# Side-chain changes in a nanobody against a transcriptional regulator

Target, a transcriptional regulator: MRMTIGERIKIMRESERLTSLPDTAKMLGLNRDALWRYESGKTIPNAEVIEQILNNPRFEKYALWFMTGKIAPESGQIAPALAHYGQEPTDLPPSERKIG

Starting nanobody, numbered sequentially along the chain: EVQLVESGGGLVQPGGSLTLSCAASGFTSRPIFMAWYRQAPGKKRELVAGILGKKLPLYMDSVKGRFTISRDNAKNSVYLQMNSLRAEDTAVYYCAALGLIGSDLPYYWGQGTLVTVSS

All structures and binding effects described here were computed, not measured.

## 1. Mutant I32P+G53A+L58H

In the starting binder, Ile32 (CDR1) rested on target Ala47 and Ile50. In CDR2, Gly53 grazed target Glu51, and Leu58 lay against target Leu64 and Gln77. The mutant underperformed in silico, so the start remained the incumbent, the best design so far. No reliable binding pose emerged, and no single change could be blamed.

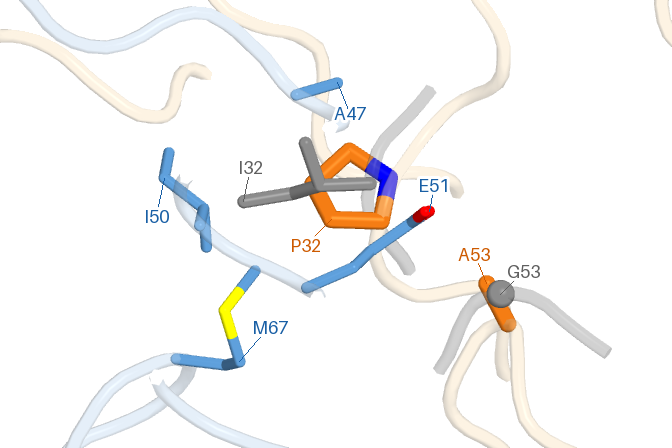
I32P and G53A near target Ala47, Ile50 and Glu51, with old side chains gray, new ones orange and target residues blue. Only one of the repeated predictions is pictured each time, with dashes for its possible hydrogen bonds; a bond that most other predictions lack is treated as absent in the text.

## 2. Mutant L56N

Leu56 in the binder's CDR2 only brushed target Asn55, Glu60 and Ala63. The predicted effect of asparagine was neutral, and leucine was retained. Asn56 formed a hydrogen bond with target Asn55, which may merely have replaced a bond to water.

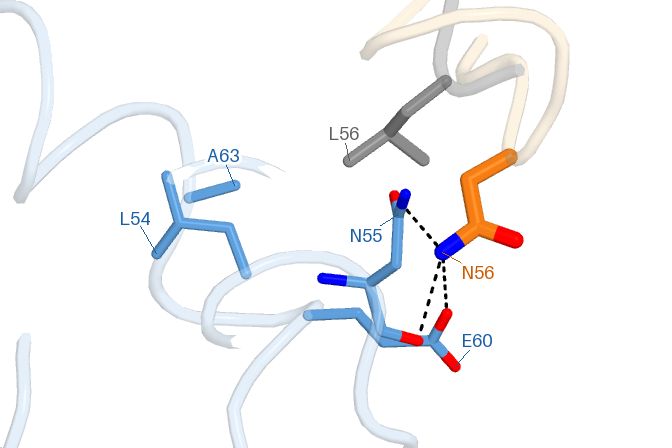
L56N beside target Asn55, Glu60 and Ala63.

## 3. Mutant I32L

Binder Ile32, which contacted target Ala47 and Ile50, was exchanged for its isomer. The mutant matched the incumbent in silico and was not adopted. Leu32 kept both contacts and also reached target Glu51, suggesting that the site accepted either branching pattern in a nonpolar residue of this size.

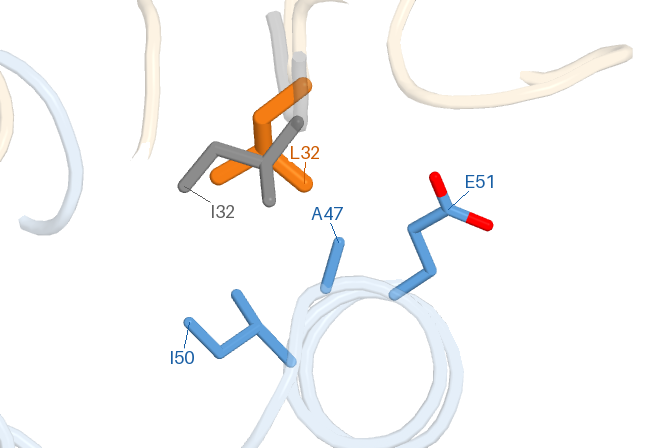
I32L with target Ala47, Ile50 and Glu51.

## 4. Mutant P106S

Pro106 in the binder's CDR3 had no consistent target partner. Serine was computed to be neutral and was not kept. It also lacked a partner, but the binder moved, gaining contacts with target Ala63, Thr68 and Lys70 while its Arg30 lost a salt bridge to target Glu48. These effects may have cancelled.

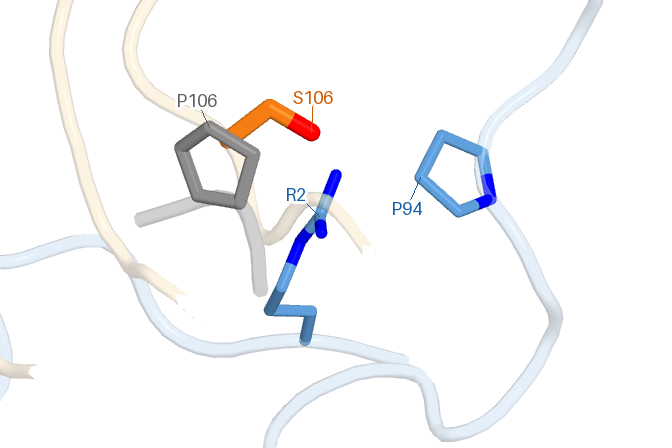
P106S with target Arg2 and Pro94.

## 5. Mutant I32N

An amide replaced the hydrocarbon side chain of binder Ile32, next to target Ala47 and Ile50. The change was computed to be unfavorable and was discarded. The binder could no longer be placed with confidence. Asparagine is close to leucine in size, so its polarity was the likely problem on this nonpolar patch.

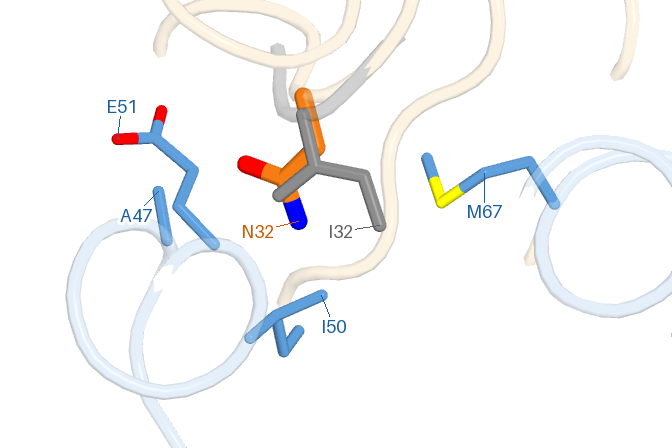
I32N near target Ala47, Ile50 and Met67.

## 6. Mutant L52D

Binder Leu52 (CDR2) sat against Glu51, Leu54 and Met67 on the target's helices. The predicted effect of aspartate was strongly negative, and leucine stayed. No dependable pose was found. A carboxylate here would probably shed water to face nonpolar side chains while also being repelled by target Glu51.

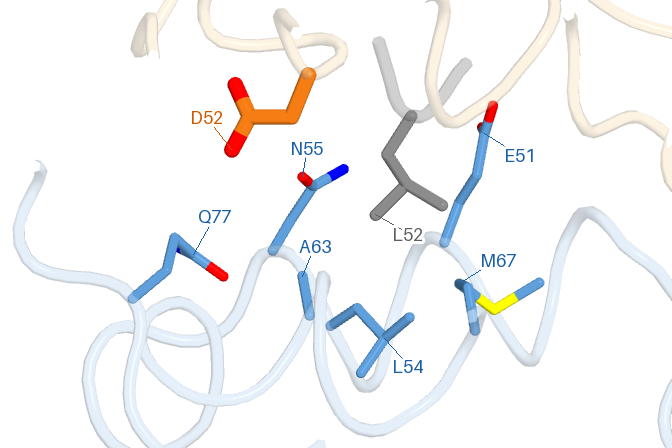
L52D among target Glu51, Leu54 and Met67.

## 7. Mutant L58Q+P106T+Y107F

Binder Leu58 contacted target Leu64 and Gln77. In CDR3, Pro106 had no regular partner and Tyr107 grazed target Thr68. The modelled interface deteriorated, and the incumbent stood.

Gln58 kept leucine's neighbors, Thr106 remained unengaged and Phe107 met target Thr90. The binder shifted, losing its Arg30 salt bridge to target Glu48 and its Tyr59 backbone hydrogen bond to target Ser75. These losses may have contributed, but could not be traced to one change.

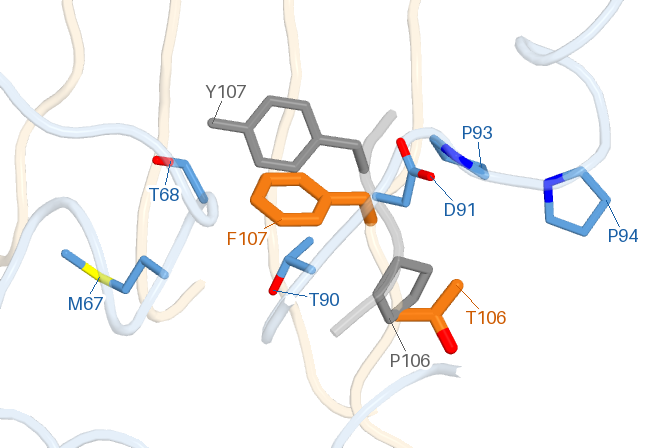
Y107F and P106T with target Thr68, Thr90 and Pro94.

## 8. Mutant G53R

Binder Gly53, in marginal contact with target Glu51, received a long, positively charged side chain. The modelled interface neither improved nor deteriorated, so glycine remained. Arg53 formed a salt bridge with target Glu51, but in the altered pose binder Arg30 lost its bridges to target Glu48 and Glu51, and binder Leu52 left target Leu54. The new bridge and added packing elsewhere apparently just offset these losses.

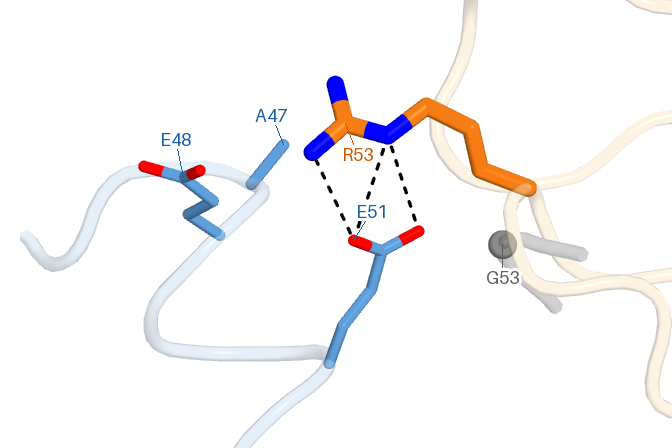
G53R beside target Ala47, Glu48 and Glu51.

## 9. Mutant I32N+K55Q+L105R

In the binder, Ile32 lay on target Ala47 and Ile50, Lys55 (CDR2) made no lasting contact, and Leu105 (CDR3) touched target Ile5. This mutant underperformed severely in silico and was dropped. Its pose was uncertain. Since I32N alone had cost less, the other changes probably added harm, perhaps by placing a charge against target Ile5.

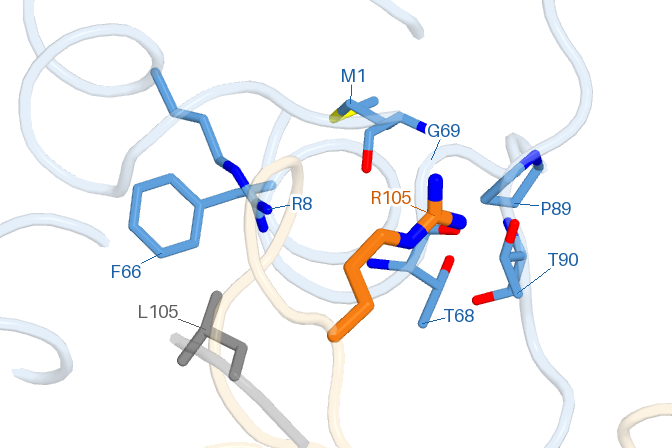
L105R overlaid on the incumbent's pose, with target Arg8, Phe66 and Thr68.

## 10. Mutant L98F

Leu98 in the binder's CDR3 leaned on target Met67. Phenylalanine was computed to be favorable, and this mutant became the incumbent. The ring kept that contact and extended to target Thr68 and Leu92. As the pose adjusted, binder Phe33 met target Leu64, while binder Arg30 lost its bridge to target Glu48. Broader packing plausibly outweighed the lost ion pair.

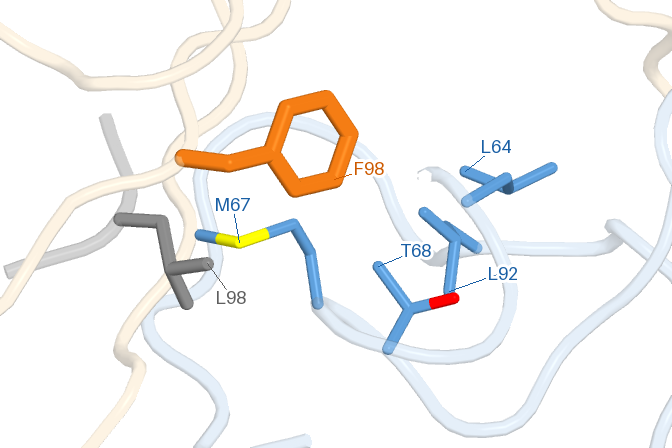
L98F with target Met67, Thr68 and Leu92.

## 11. Mutant G99L

Binder Gly99 (CDR3) scarcely reached target Met67. Leucine had a negative predicted effect and was rejected. It found no stable partner, and binder Leu56 lost contact with target Asn55. The contacts explained little, although the loop may have needed glycine's conformational freedom.

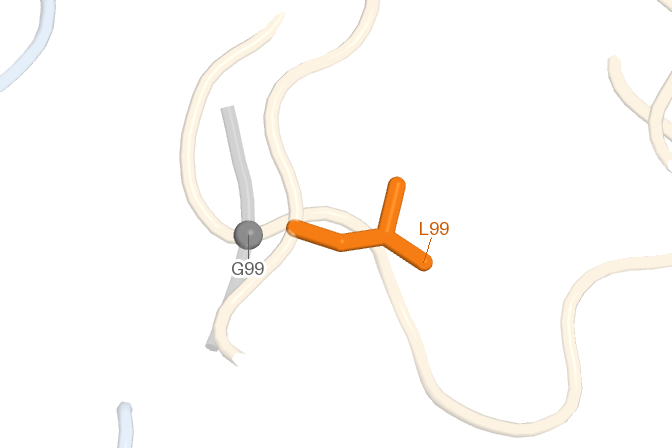
G99L, with no target residue close enough to draw.

## 12. Mutant F33L

In the incumbent, Phe33 (CDR1) rested against target Leu64. With leucine the modelled interface improved, and the change was carried forward alongside L98F. Leu33 contacted target Met67 instead, so the smaller aliphatic side chain may have fitted more comfortably around that methionine.

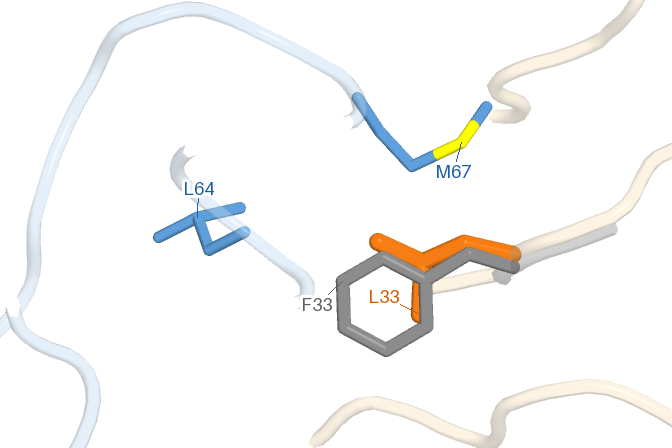
F33L beside target Leu64 and Met67.

## 13. Mutant F98T+G99A+Y107E

Within the binder's CDR3, Phe98 covered target Met67 and Thr68, Gly99 skimmed target Met67, and Tyr107 now lay on target Pro94. The combination was computed to be highly unfavorable and was set aside. No credible pose remained. Lost aromatic packing, a stiffer loop or the new charge could each have contributed.

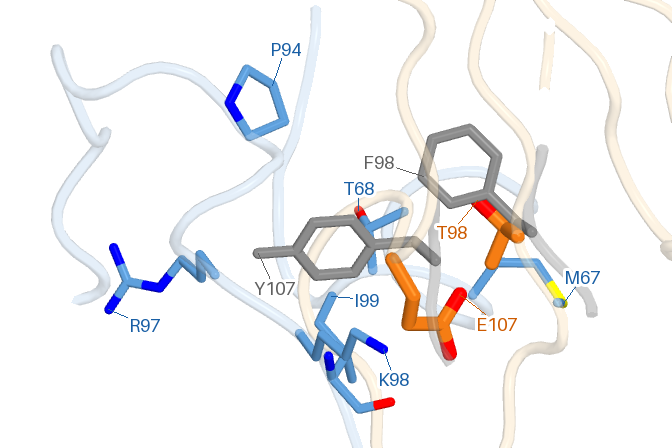
Y107E and F98T overlaid on the incumbent's pose, with target Met67, Thr68 and Pro94.

## 14. Mutant P57K+F98T+S103G

Binder Pro57 (CDR2) had no persistent contact, Phe98 touched target Met67 and Thr68, and Ser103 (CDR3) touched target Ile44. The mutant outperformed the incumbent in silico, and all three changes were kept.

Lys57 remained unpartnered, Thr98 held target Met67, and Gly103 only brushed target Ile5 and Ile44. The binder resettled: its Leu52 moved from target Asn55 onto Glu51 and Met67, its Tyr107 reached target Thr68, and its Leu100 left target Ala47. This repositioning may explain the gain, although no individual change could be credited.

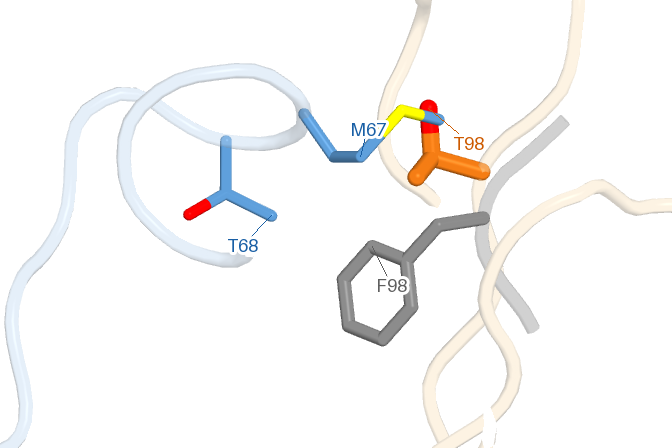
F98T with target Met67 and Thr68.

## 15. Mutant Y107E

Binder Tyr107 now lay against target Thr68 and Lys70. The predicted effect of glutamate was positive, giving a new incumbent. Glu107 still touched target Thr68 and formed a salt bridge with target Lys70, which binder framework residue Tyr37 also came to contact. That pairing seemingly outweighed repulsion from nearby target Glu96.

With F98T and Y107E both accommodated, G99A became the main suspect in mutant 13, though the backgrounds differed.

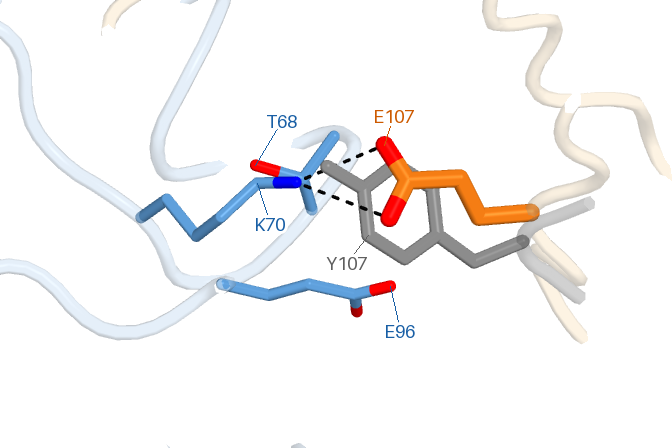
Y107E near target Thr68, Lys70 and Glu96.

## 16. Mutant I32F

Binder Ile32, by now nestled among target Ala47, Ile50 and Met67, became aromatic. The modelled interface deteriorated sharply, and isoleucine stayed. Phe32 kept those neighbors and added target Glu51, while binder Tyr37 lost target Lys70. Despite its wider reach, the ring was probably too bulky for the site.

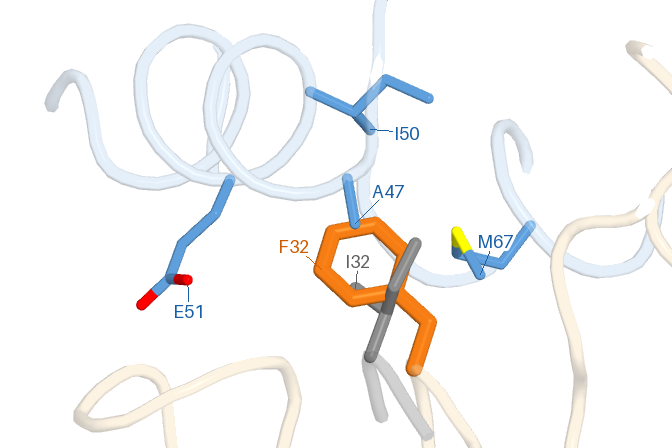
I32F among target Ala47, Ile50, Glu51 and Met67.

## 17. Mutant I32Y+L105F+E107Y

Binder Ile32 contacted target Ala47, Ile50 and Met67; Leu105 contacted target Ile5, Phe66 and Met67; and Glu107 paired with target Lys70. The predicted effect was strongly negative, so none of the changes was kept.

Tyr32 and Phe105 both lacked the contact with target Met67, and Phe105 traded target Phe66 for Ile50. Tyr107 touched target Thr68 but could not form the salt bridge. A new bridge from binder Asp104 to target Arg8 evidently did not compensate. Earlier single changes implicated positions 32 and 107, leaving the role of L105F unresolved.

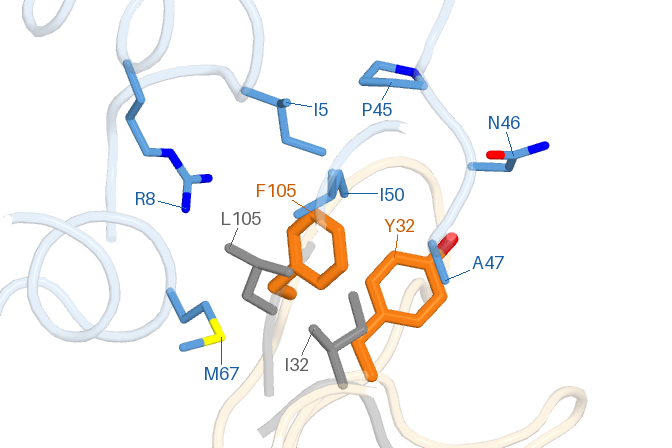
I32Y and L105F with target Ile5, Ala47, Ile50 and Met67.

## 18. Mutant T98V

Binder Thr98, adjoining target Met67, had its hydroxyl replaced by a methyl group. The change was computed to be neutral, and threonine remained. Val98 made the same contact, although binder Tyr37 slipped off target Lys70. The hydroxyl therefore appeared dispensable.

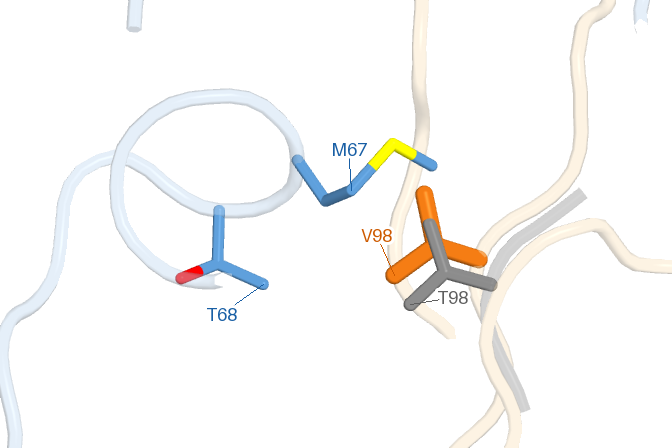
T98V beside target Met67 and Thr68.

## 19. Mutant L100V

Leu100 in the binder's CDR3 pressed against target Asn46 and Ile50. The valine mutant underperformed in silico and was not retained. Val100 touched target Ala47 and Ile50, while binder Leu52 lost target Met67. The shorter side chain may have seated the loop differently, disturbing packing elsewhere.

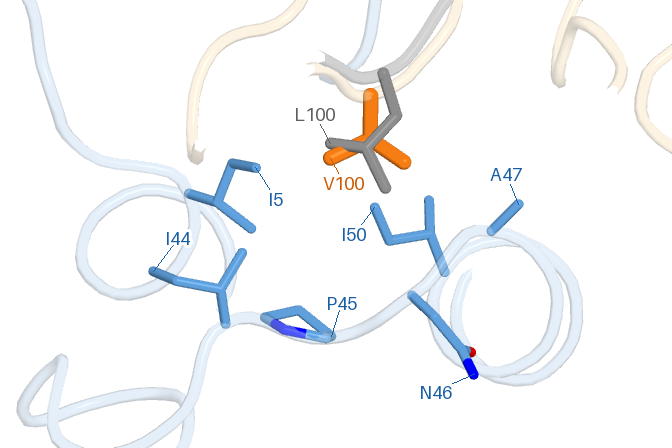
L100V near target Asn46, Ala47 and Ile50.

## The resulting design and the target's preferences

The best design was mutant 15, carrying F33L+P57K+L98T+S103G+Y107E relative to the start, which it far outperformed in silico. Its interface was modelled with confidence.

Final sequence: EVQLVESGGGLVQPGGSLTLSCAASGFTSRPILMAWYRQAPGKKRELVAGILGKKLKLYMDSVKGRFTISRDNAKNSVYLQMNSLRAEDTAVYYCAATGLIGGDLPEYWGQGTLVTVSS

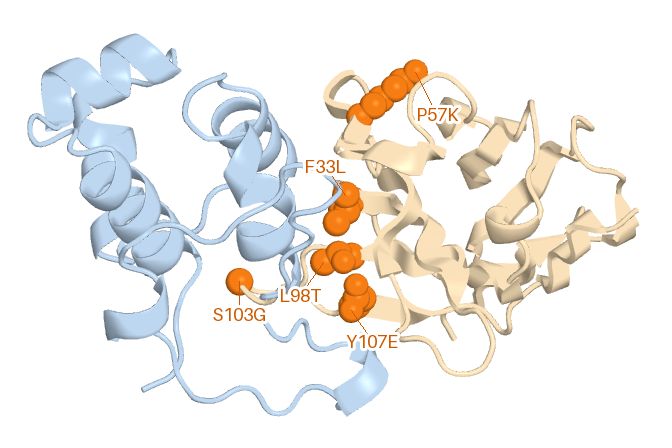
The final complex, with the target pale blue, the binder pale orange and side chains differing from the start as orange spheres.

The predictions favored medium-sized aliphatic side chains over the target's nonpolar helical surface. Binder Ile32, Leu33, Leu52 and Leu105 surrounded target Met67, while binder Leu100 joined Ile32 on target Ile50. Binder position 98 depended on context: phenylalanine surpassed leucine early, whereas threonine and valine served equally later. At binder position 107, the models preferred glutamate, paired with target Lys70, to tyrosine.

On the binder, the predictions argued against a polar or aromatic residue at 32, a negative charge at 52, bulk at Gly99 and a shorter side chain at 100. An added hydrogen bond or salt bridge did not by itself ensure stronger predicted binding.